Nanobody replacements at a helix and strand surface of UPF0102 protein HY375_02725

The surface covered by this nanobody consisted mainly of a helix face, a neighbouring beta strand and the loop after it, with an aspartate to one side. It belonged to UPF0102 protein HY375_02725 from Berkelbacteria bacterium.

Target sequence: MARHLDLGRSGEDRAAKYLQSIGYRIIERNKRYPLGEIDIVAKDGSSLVLVEVKAGRTGKYGYAFERVGTQKKQKLRNLARRFSQEHPKAVHRIDLINVDSATDEVLHIPNAVQSF

Starting nanobody: QVQLQESGGGLVQAGGSLRLSCAASGRTLSNDTVGWFRQAPGKEREFVAAILWNGRFTKYVDSVKGRFTISRDNSKNTVYLEMNSLKPEDTAVYYCGAGRTYVYSTSGGVRAEYWGQGTQVTVSS

In silico complex, binder last:
């Protein structure tokens, strides 16, 4: 009786399908470290990309998603550095994706967090 | 500040071609999704085409597929719309819009943060 988080992660599944549809290749999902979790690791051509996924509310609150706070950005940077230490290639960038819970639209912001 | 400037519009006979340019200043488009939109008199602005930051994925409205081609040249910080086999119904003011957010939906649109002032395209029969 496997009750894998796939059902509770429908937003991540949709984000993964979207990323594949625009030519990304999914490398790994739900990579855990003591300091947090990387939702999706993917490649966009030669670029190694960490993707943060949120399952959001209606479009009004989607704008708040686009303005990620300093603490959240720093957490994502630390995850990128941690991943880069253990893998053959350094992380190239961090992308953000919101899957709108009301419309199922995907909002994608590439290179949303820098300096790592 | 960021400015987008469209150029290349004009009057052309049906069946003709035009190339529109969208040049940016104050911002590098390399991380942006860029789109072309058009607005005919009395109508709402409609999506025409988009190109993502990676230059490999493009999206078109059905009515222009096979006739229009969007492309980007990051070294010139410019996006182009090559319009071939033009029809009178293509007559409109054409706008470029740019932003970092791509909205994946039926329209495949750009959530533009910046807009150009537009360039008129008129296709005579």
């Amino acid at each position: 009786m496997a009750r894998h988080l796939d059902l509770g992660r429908s937003g991540e599944d949709r984000a993964a399908k979207y990323l594949q549809s625009i030519g990304y290749r999914i490398i790994e999902r739900n990579k855990r470290y003591p300091l947090g979790e990387i939702d999706i690791v993917a490649k966009d051509g030669s670029s190694l990309v960490l993707v943060e996924v949120k399952a959001g509310r209606t479009g009004k609150y989607g704008y708040a998603f686009e303005r990620v706070g300093t603490q959240k950005k720093q957490k994502l940077r630390n995850l990128a550095r941690r991943f880069s230490q253990e893998h053959p290639k350094a992380v190239h960038r961090i992308d953000l994706i919101n899957v709108d819970s009301a419309t199922d639209e995907v909002l994608h912001i590439p290179n949303a967090v820098q300096s790592f | 500040q960021v400015q987008l400037q469209e150029s290349g519009g004009g009057l052309v006979q049906a069946g003709g071609s035009l190339r529109l340019s969208c040049a940016a200043s104050g911002r590098t488009l390399s991380n942006d999704t860029v789109g072309w939109f058009r607005q005919a008199p009395g109508k709402e602005r409609e999506f025409v085409a988009a190109i993502l930051w990676n230059g490999r994925f493009t999206k078109y409205v059905d009515s222009v597929k096979g006739r229009f081609t969007i492309s980007r040249d990051n070294s010139k910080n410019t996006v182009y719309l090559e319009m071939n086999s033009l029809k009178p119904e293509d007559t409109a003011v054409y706008y470029c819009g740019a932003g970092r957010t791509y909205v994946y939906s039926t329209s495949g649109g750009v959530r533009a943060e910046y807009w150009g002032q537009g360039t008129q395209v008129t296709v005579s029969s």

All structures and binding outcomes here were computational predictions, and none was measured experimentally. Numbering runs sequentially along each chain, without an antibody scheme.

Initially, the nanobody's CDR3 ran along the target strand from Glu105 to Ile109, CDR2 met target Ile22, Asp44, His108 and Pro110, and CDR1 touched target Asn111. Each variant was compared with the parent sequence, meaning the best design up to that point.

1. Leucine went in place of Arg111, a CDR3 residue that rested against target Tyr63. Predicted binding was essentially unchanged, and the parent sequence was kept. The leucine only grazed target Gly62, Tyr63 and Leu107, suggesting that the arginine's contact contributed little.

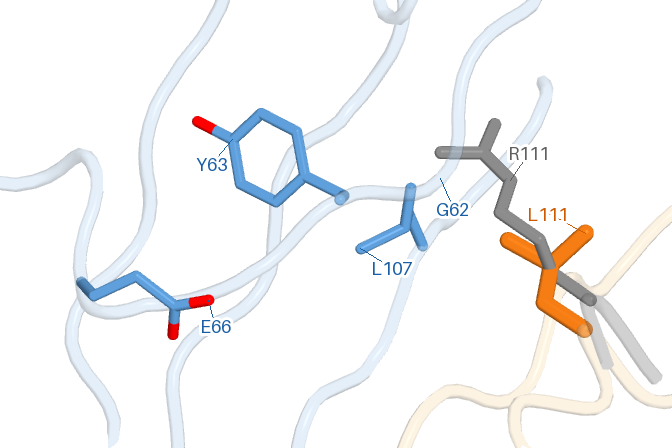
Leucine (orange) in place of binder Arg111 (gray), with target Gly62, Tyr63, Glu66 and Leu107 in blue. These views use one predicted model apiece and draw its polar contacts as dashes; a bond that most other predictions lack is treated as absent in the text.

2. Serine was put in place of Tyr102 in CDR3, which lay against target Tyr18 and shared a backbone hydrogen bond with target His108. Predicted binding was greatly reduced. The nanobody could not be placed reliably, perhaps because serine was too small to cover the helix's tyrosine.

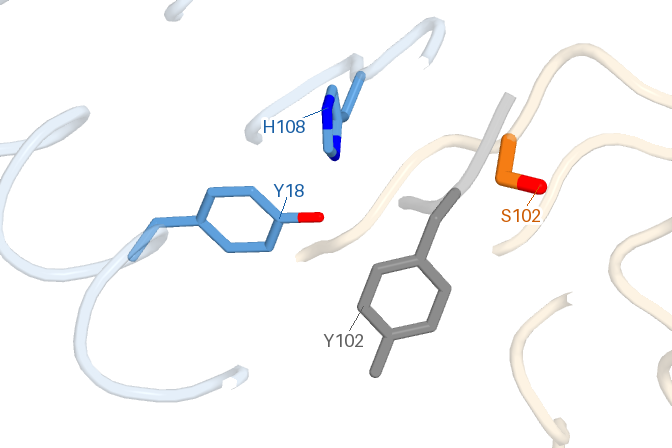
Serine in place of binder Tyr102, with target Tyr18 and His108.

3. In CDR2, isoleucine stood in place of Arg56, the salt bridge partner of target Asp44. This was expected to hurt binding badly. No dependable complex emerged, and losing the positive charge opposite the aspartate was the likely cause.

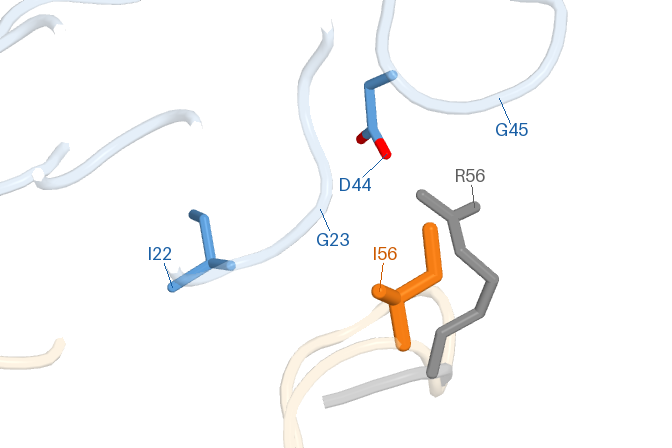
Isoleucine in place of binder Arg56, overlaid on the parent's pose, with target Ile22, Gly23, Asp44 and Gly45.

4. Arginine in place of Tyr102 exchanged the ring beside target Tyr18 for a long, charged side chain. Predicted binding fell steeply, and the binding geometry was uncertain. Arginine can stack on aromatic rings, but that apparently could not compensate here.

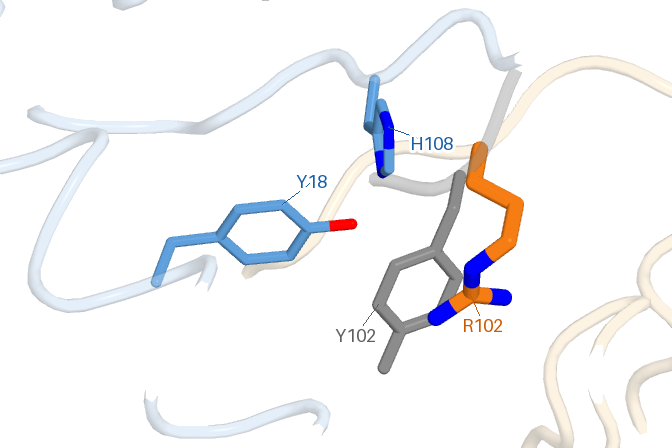
Arginine in place of binder Tyr102, with target Tyr18 and His108.

5. Leucine in place of Tyr102 offered target Tyr18 an aliphatic neighbour instead of an aromatic one. The result was a large reduction in predicted binding, with no trustworthy arrangement to inspect. Hydrophobicity alone seemed insufficient, pointing to a need for tyrosine's flat ring, its hydroxyl or both.

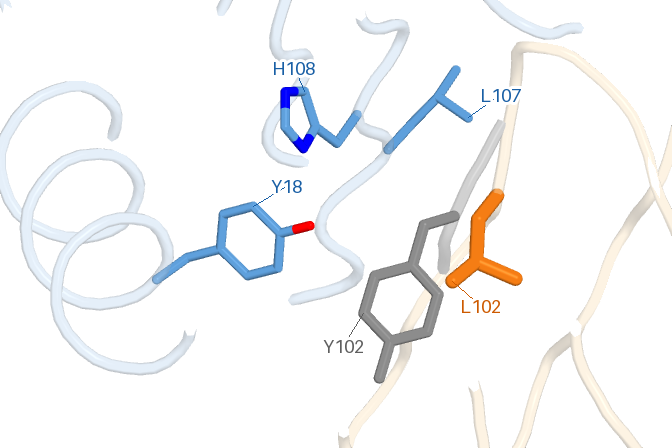
Leucine in place of binder Tyr102, with target Tyr18, Leu107 and His108.

6. This variant combined serine in place of Thr33, glutamate in place of Thr101, phenylalanine in place of Tyr104 and lysine in place of Arg111. Thr33 had no lasting target contact, while Thr101 hydrogen bonded to target Glu66 and touched Leu107 and Ile109. Tyr104 met target Tyr18 and Val106, pairing backbones with the latter, and Arg111 met target Tyr63. Together, the replacements sharply reduced predicted binding and left the pose unresolved. Repulsion between the new glutamate and target Glu66 was plausible, but no replacement was isolated.

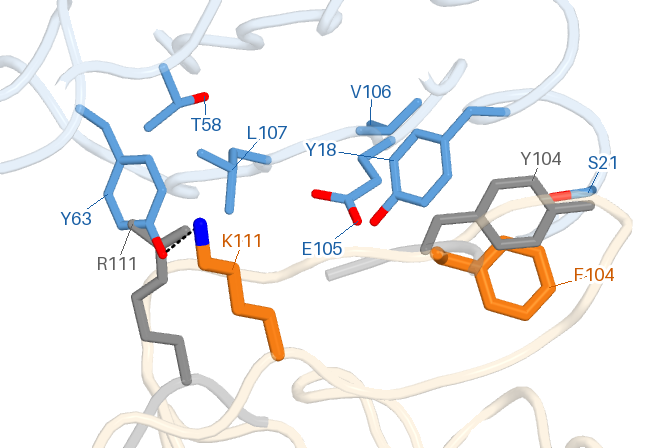
Phenylalanine in place of binder Tyr104 and lysine in place of Arg111, with target residues including Tyr18, Tyr63 and Val106.

7. Threonine went in place of Ser105, which sat against target Glu105 from CDR3. Predicted binding was reduced. Threonine touched the same glutamate, so the contacts did not explain the loss.

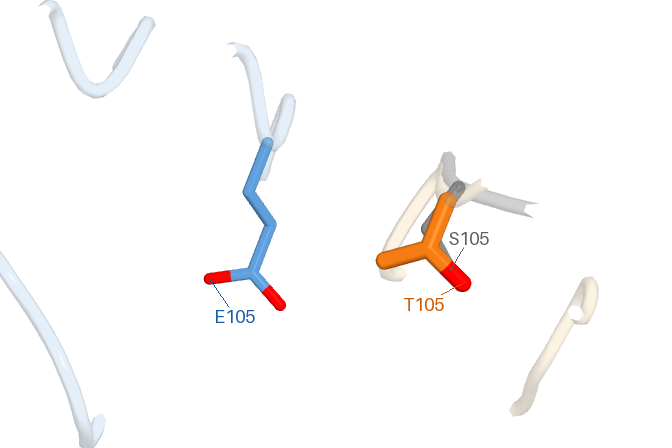
Threonine in place of binder Ser105, with target Glu105.

8. Asparagine was tried in place of Thr101, the neighbour of target Glu66, Leu107 and Ile109. It was expected to hurt binding severely. Its contacts could not be established, but a longer, polar amide may have fitted poorly against the two hydrophobic strand residues.

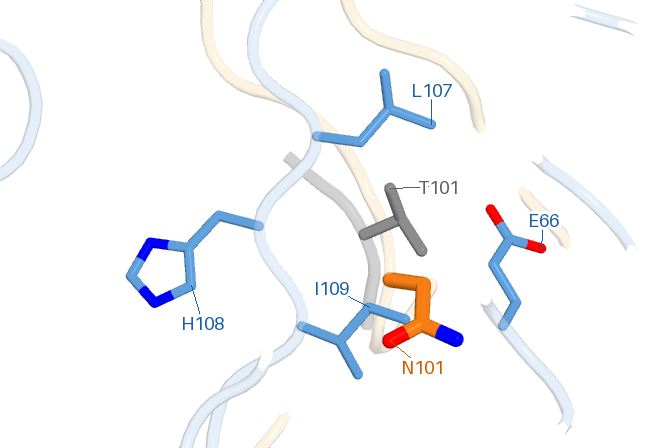
Asparagine in place of binder Thr101, overlaid on the parent's pose, with target Glu66, Leu107, His108 and Ile109.

9. Glycine in place of Tyr102 removed the side chain that met target Tyr18. Predicted binding dropped far below that of the parent sequence, without a reliable pose. Besides losing the ring, the more flexible loop may have paired less readily with the backbone of target His108.

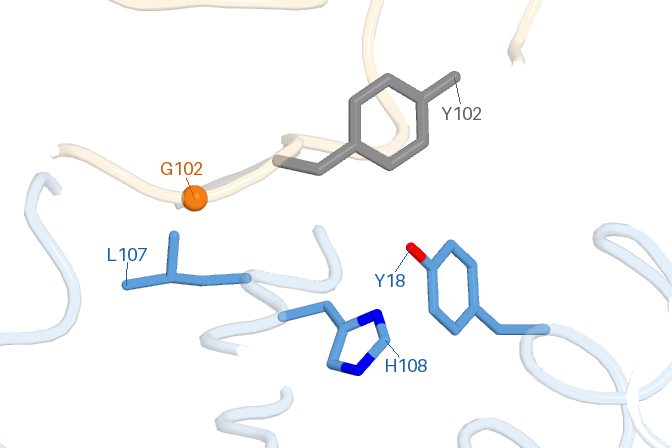
Glycine in place of binder Tyr102, with target Tyr18, Leu107 and His108.

10. Methionine went in place of Val103, a CDR3 residue lying against target Glu105. Predicted binding was much reduced, and the complex could not be modelled with confidence. Valine's branched side chain favors an extended backbone, so it may have supported strand pairing better than flexible methionine.

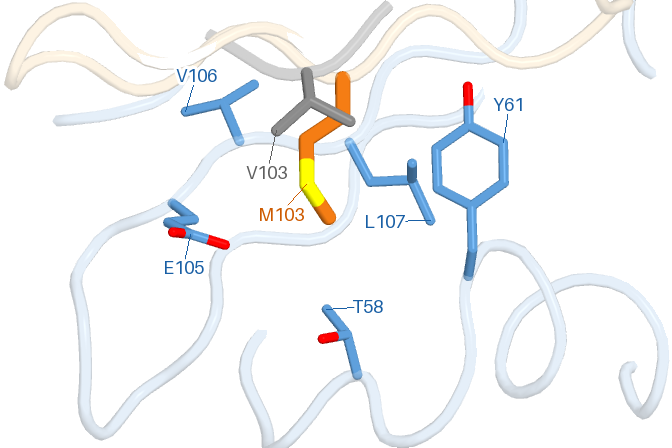
Methionine in place of binder Val103, with target residues including Glu105, Val106 and Leu107.

11. In CDR1, tyrosine stood in place of Asp32, which made no consistent contact with the target. Predicted binding improved, and this variant became the parent sequence. The tyrosine made no consistent contact either, so any effect was presumably indirect, perhaps through loop shape or charge.

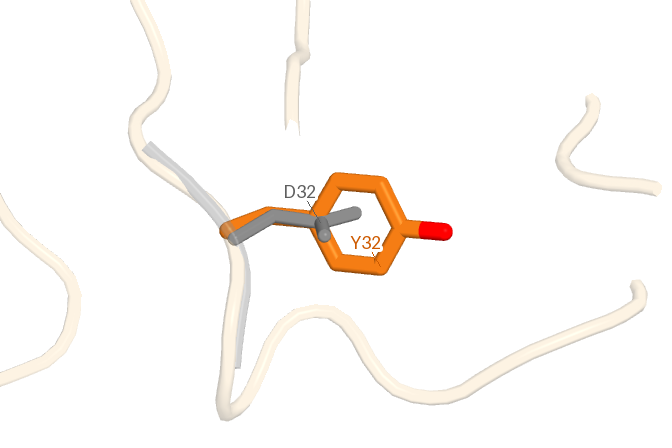
Tyrosine in place of binder Asp32, with no target residue near enough to draw.

12. Leucine in place of Tyr102 was retried in the new parent sequence, where the tyrosine still met target Tyr18 and the His108 backbone. Again predicted binding was greatly reduced, with no settled placement. The CDR1 change had evidently not relaxed the demands of this position.

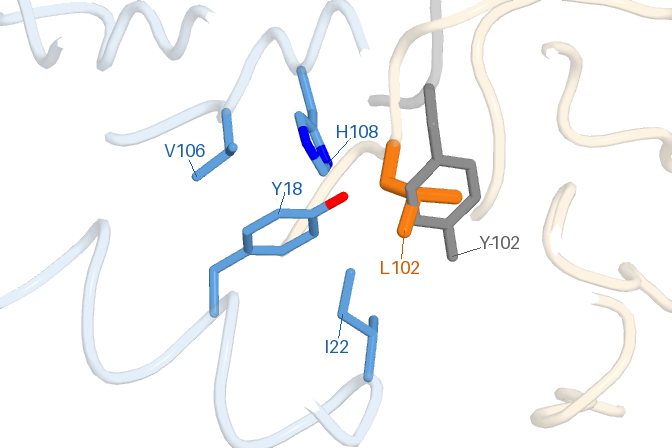
Leucine in place of binder Tyr102, with target Tyr18, Ile22, Val106 and His108.

13. Alanine was put in place of Thr33, a CDR1 residue without a stable target partner. The replacement was expected to help binding and was carried forward. Alanine gained no such partner, leaving the improvement unexplained by contacts.

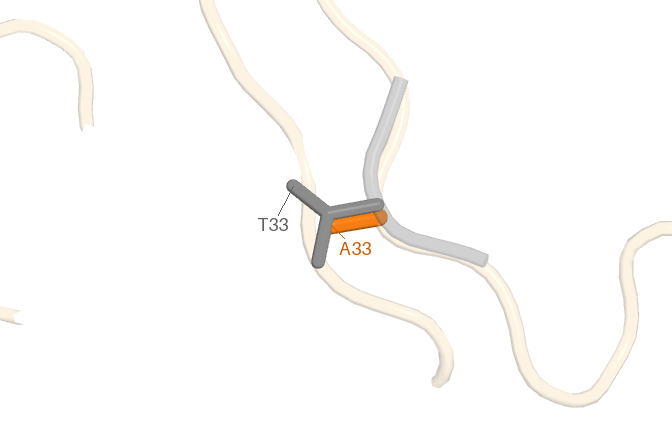
Alanine in place of binder Thr33, with no target residue near enough to draw.

14. This variant had isoleucine in place of Leu52, alanine in place of Thr101, proline in place of Tyr104 and valine in place of Ala112. In the parent sequence, Leu52 touched target Ile22, and Thr101 touched target Leu107 and Ile109, no longer bonding to Glu66. Tyr104 met target Tyr18 and the Val106 backbone, while Ala112 had no persistent contact. Predicted binding improved, and all four entered the parent sequence. Ile52 still met target Ile22, Ala101 kept only target Leu107, and Val112 gained no regular partner. Pro104, which has no backbone amide hydrogen, lost the hydrogen bond but nestled against target Tyr18 and Val106. Binder Ser105 also gained a hydrogen bond to target Glu105. Proline may have stiffened the loop in a suitable shape, although no single replacement could be credited.

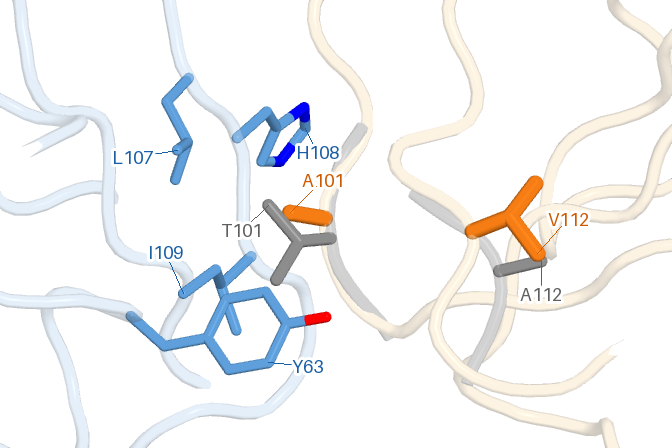
Alanine in place of binder Thr101 and valine in place of Ala112, with target Tyr63, Leu107, His108 and Ile109.

15. Alanine went in place of Phe57, a CDR2 residue leaning on target Ile22. Predicted binding stayed about level, so the parent sequence was retained. Alanine still reached Ile22, though binder Arg100 lost its hydrogen bonds to the backbone of target Pro110 and Asn111. Neither the ring nor those bonds appeared essential in this setting.

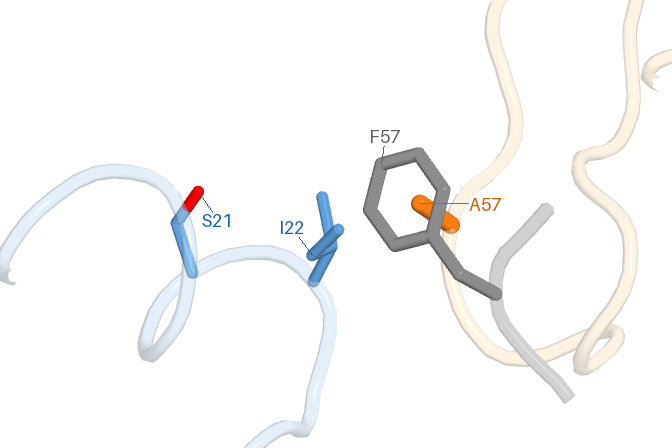
Alanine in place of binder Phe57, with target Ser21 and Ile22.

The best design overall was variant 14, carrying Tyr32, Ala33, Ile52, Ala101, Pro104 and Val112. Its interface was modelled confidently, and its predicted binding was greatly improved over the start.

Final nanobody: QVQLQESGGGLVQAGGSLRLSCAASGRTLSNYAVGWFRQAPGKEREFVAAIIWNGRFTKYVDSVKGRFTISRDNSKNTVYLEMNSLKPEDTAVYYCGAGRAYVPSTSGGVRVEYWGQGTQVTVSS

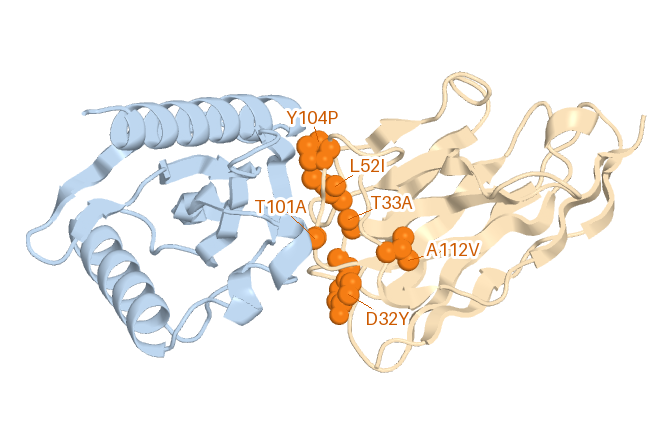
The final complex, with the target pale blue, the binder pale orange and side chains that differ from the start as orange spheres.

For this target, the predictions favored a CDR3 laid along the strand, with binder Tyr102 against target Tyr18 and backbone paired with His108. Around it they favored a small residue at binder position 101, valine at 103 and serine at 105, and accepted proline at 104 within a combined change. In CDR2 they favored Arg56 opposite target Asp44, with hydrophobic residues at 52 and 57 facing target Ile22. Binder Trp53 and Asn54, never varied, hydrogen bonded to target Tyr24 and Asp44 respectively in the final model. Outside the direct contacts, binder Tyr32 and Ala33 were each expected to help.

Leucine at binder position 111 and alanine at 57 were tolerated. The replacements the predictions argued against were serine, arginine, leucine or glycine at 102, isoleucine at 56, asparagine (and possibly glutamate) at 101, methionine at 103 and, less strongly, threonine at 105.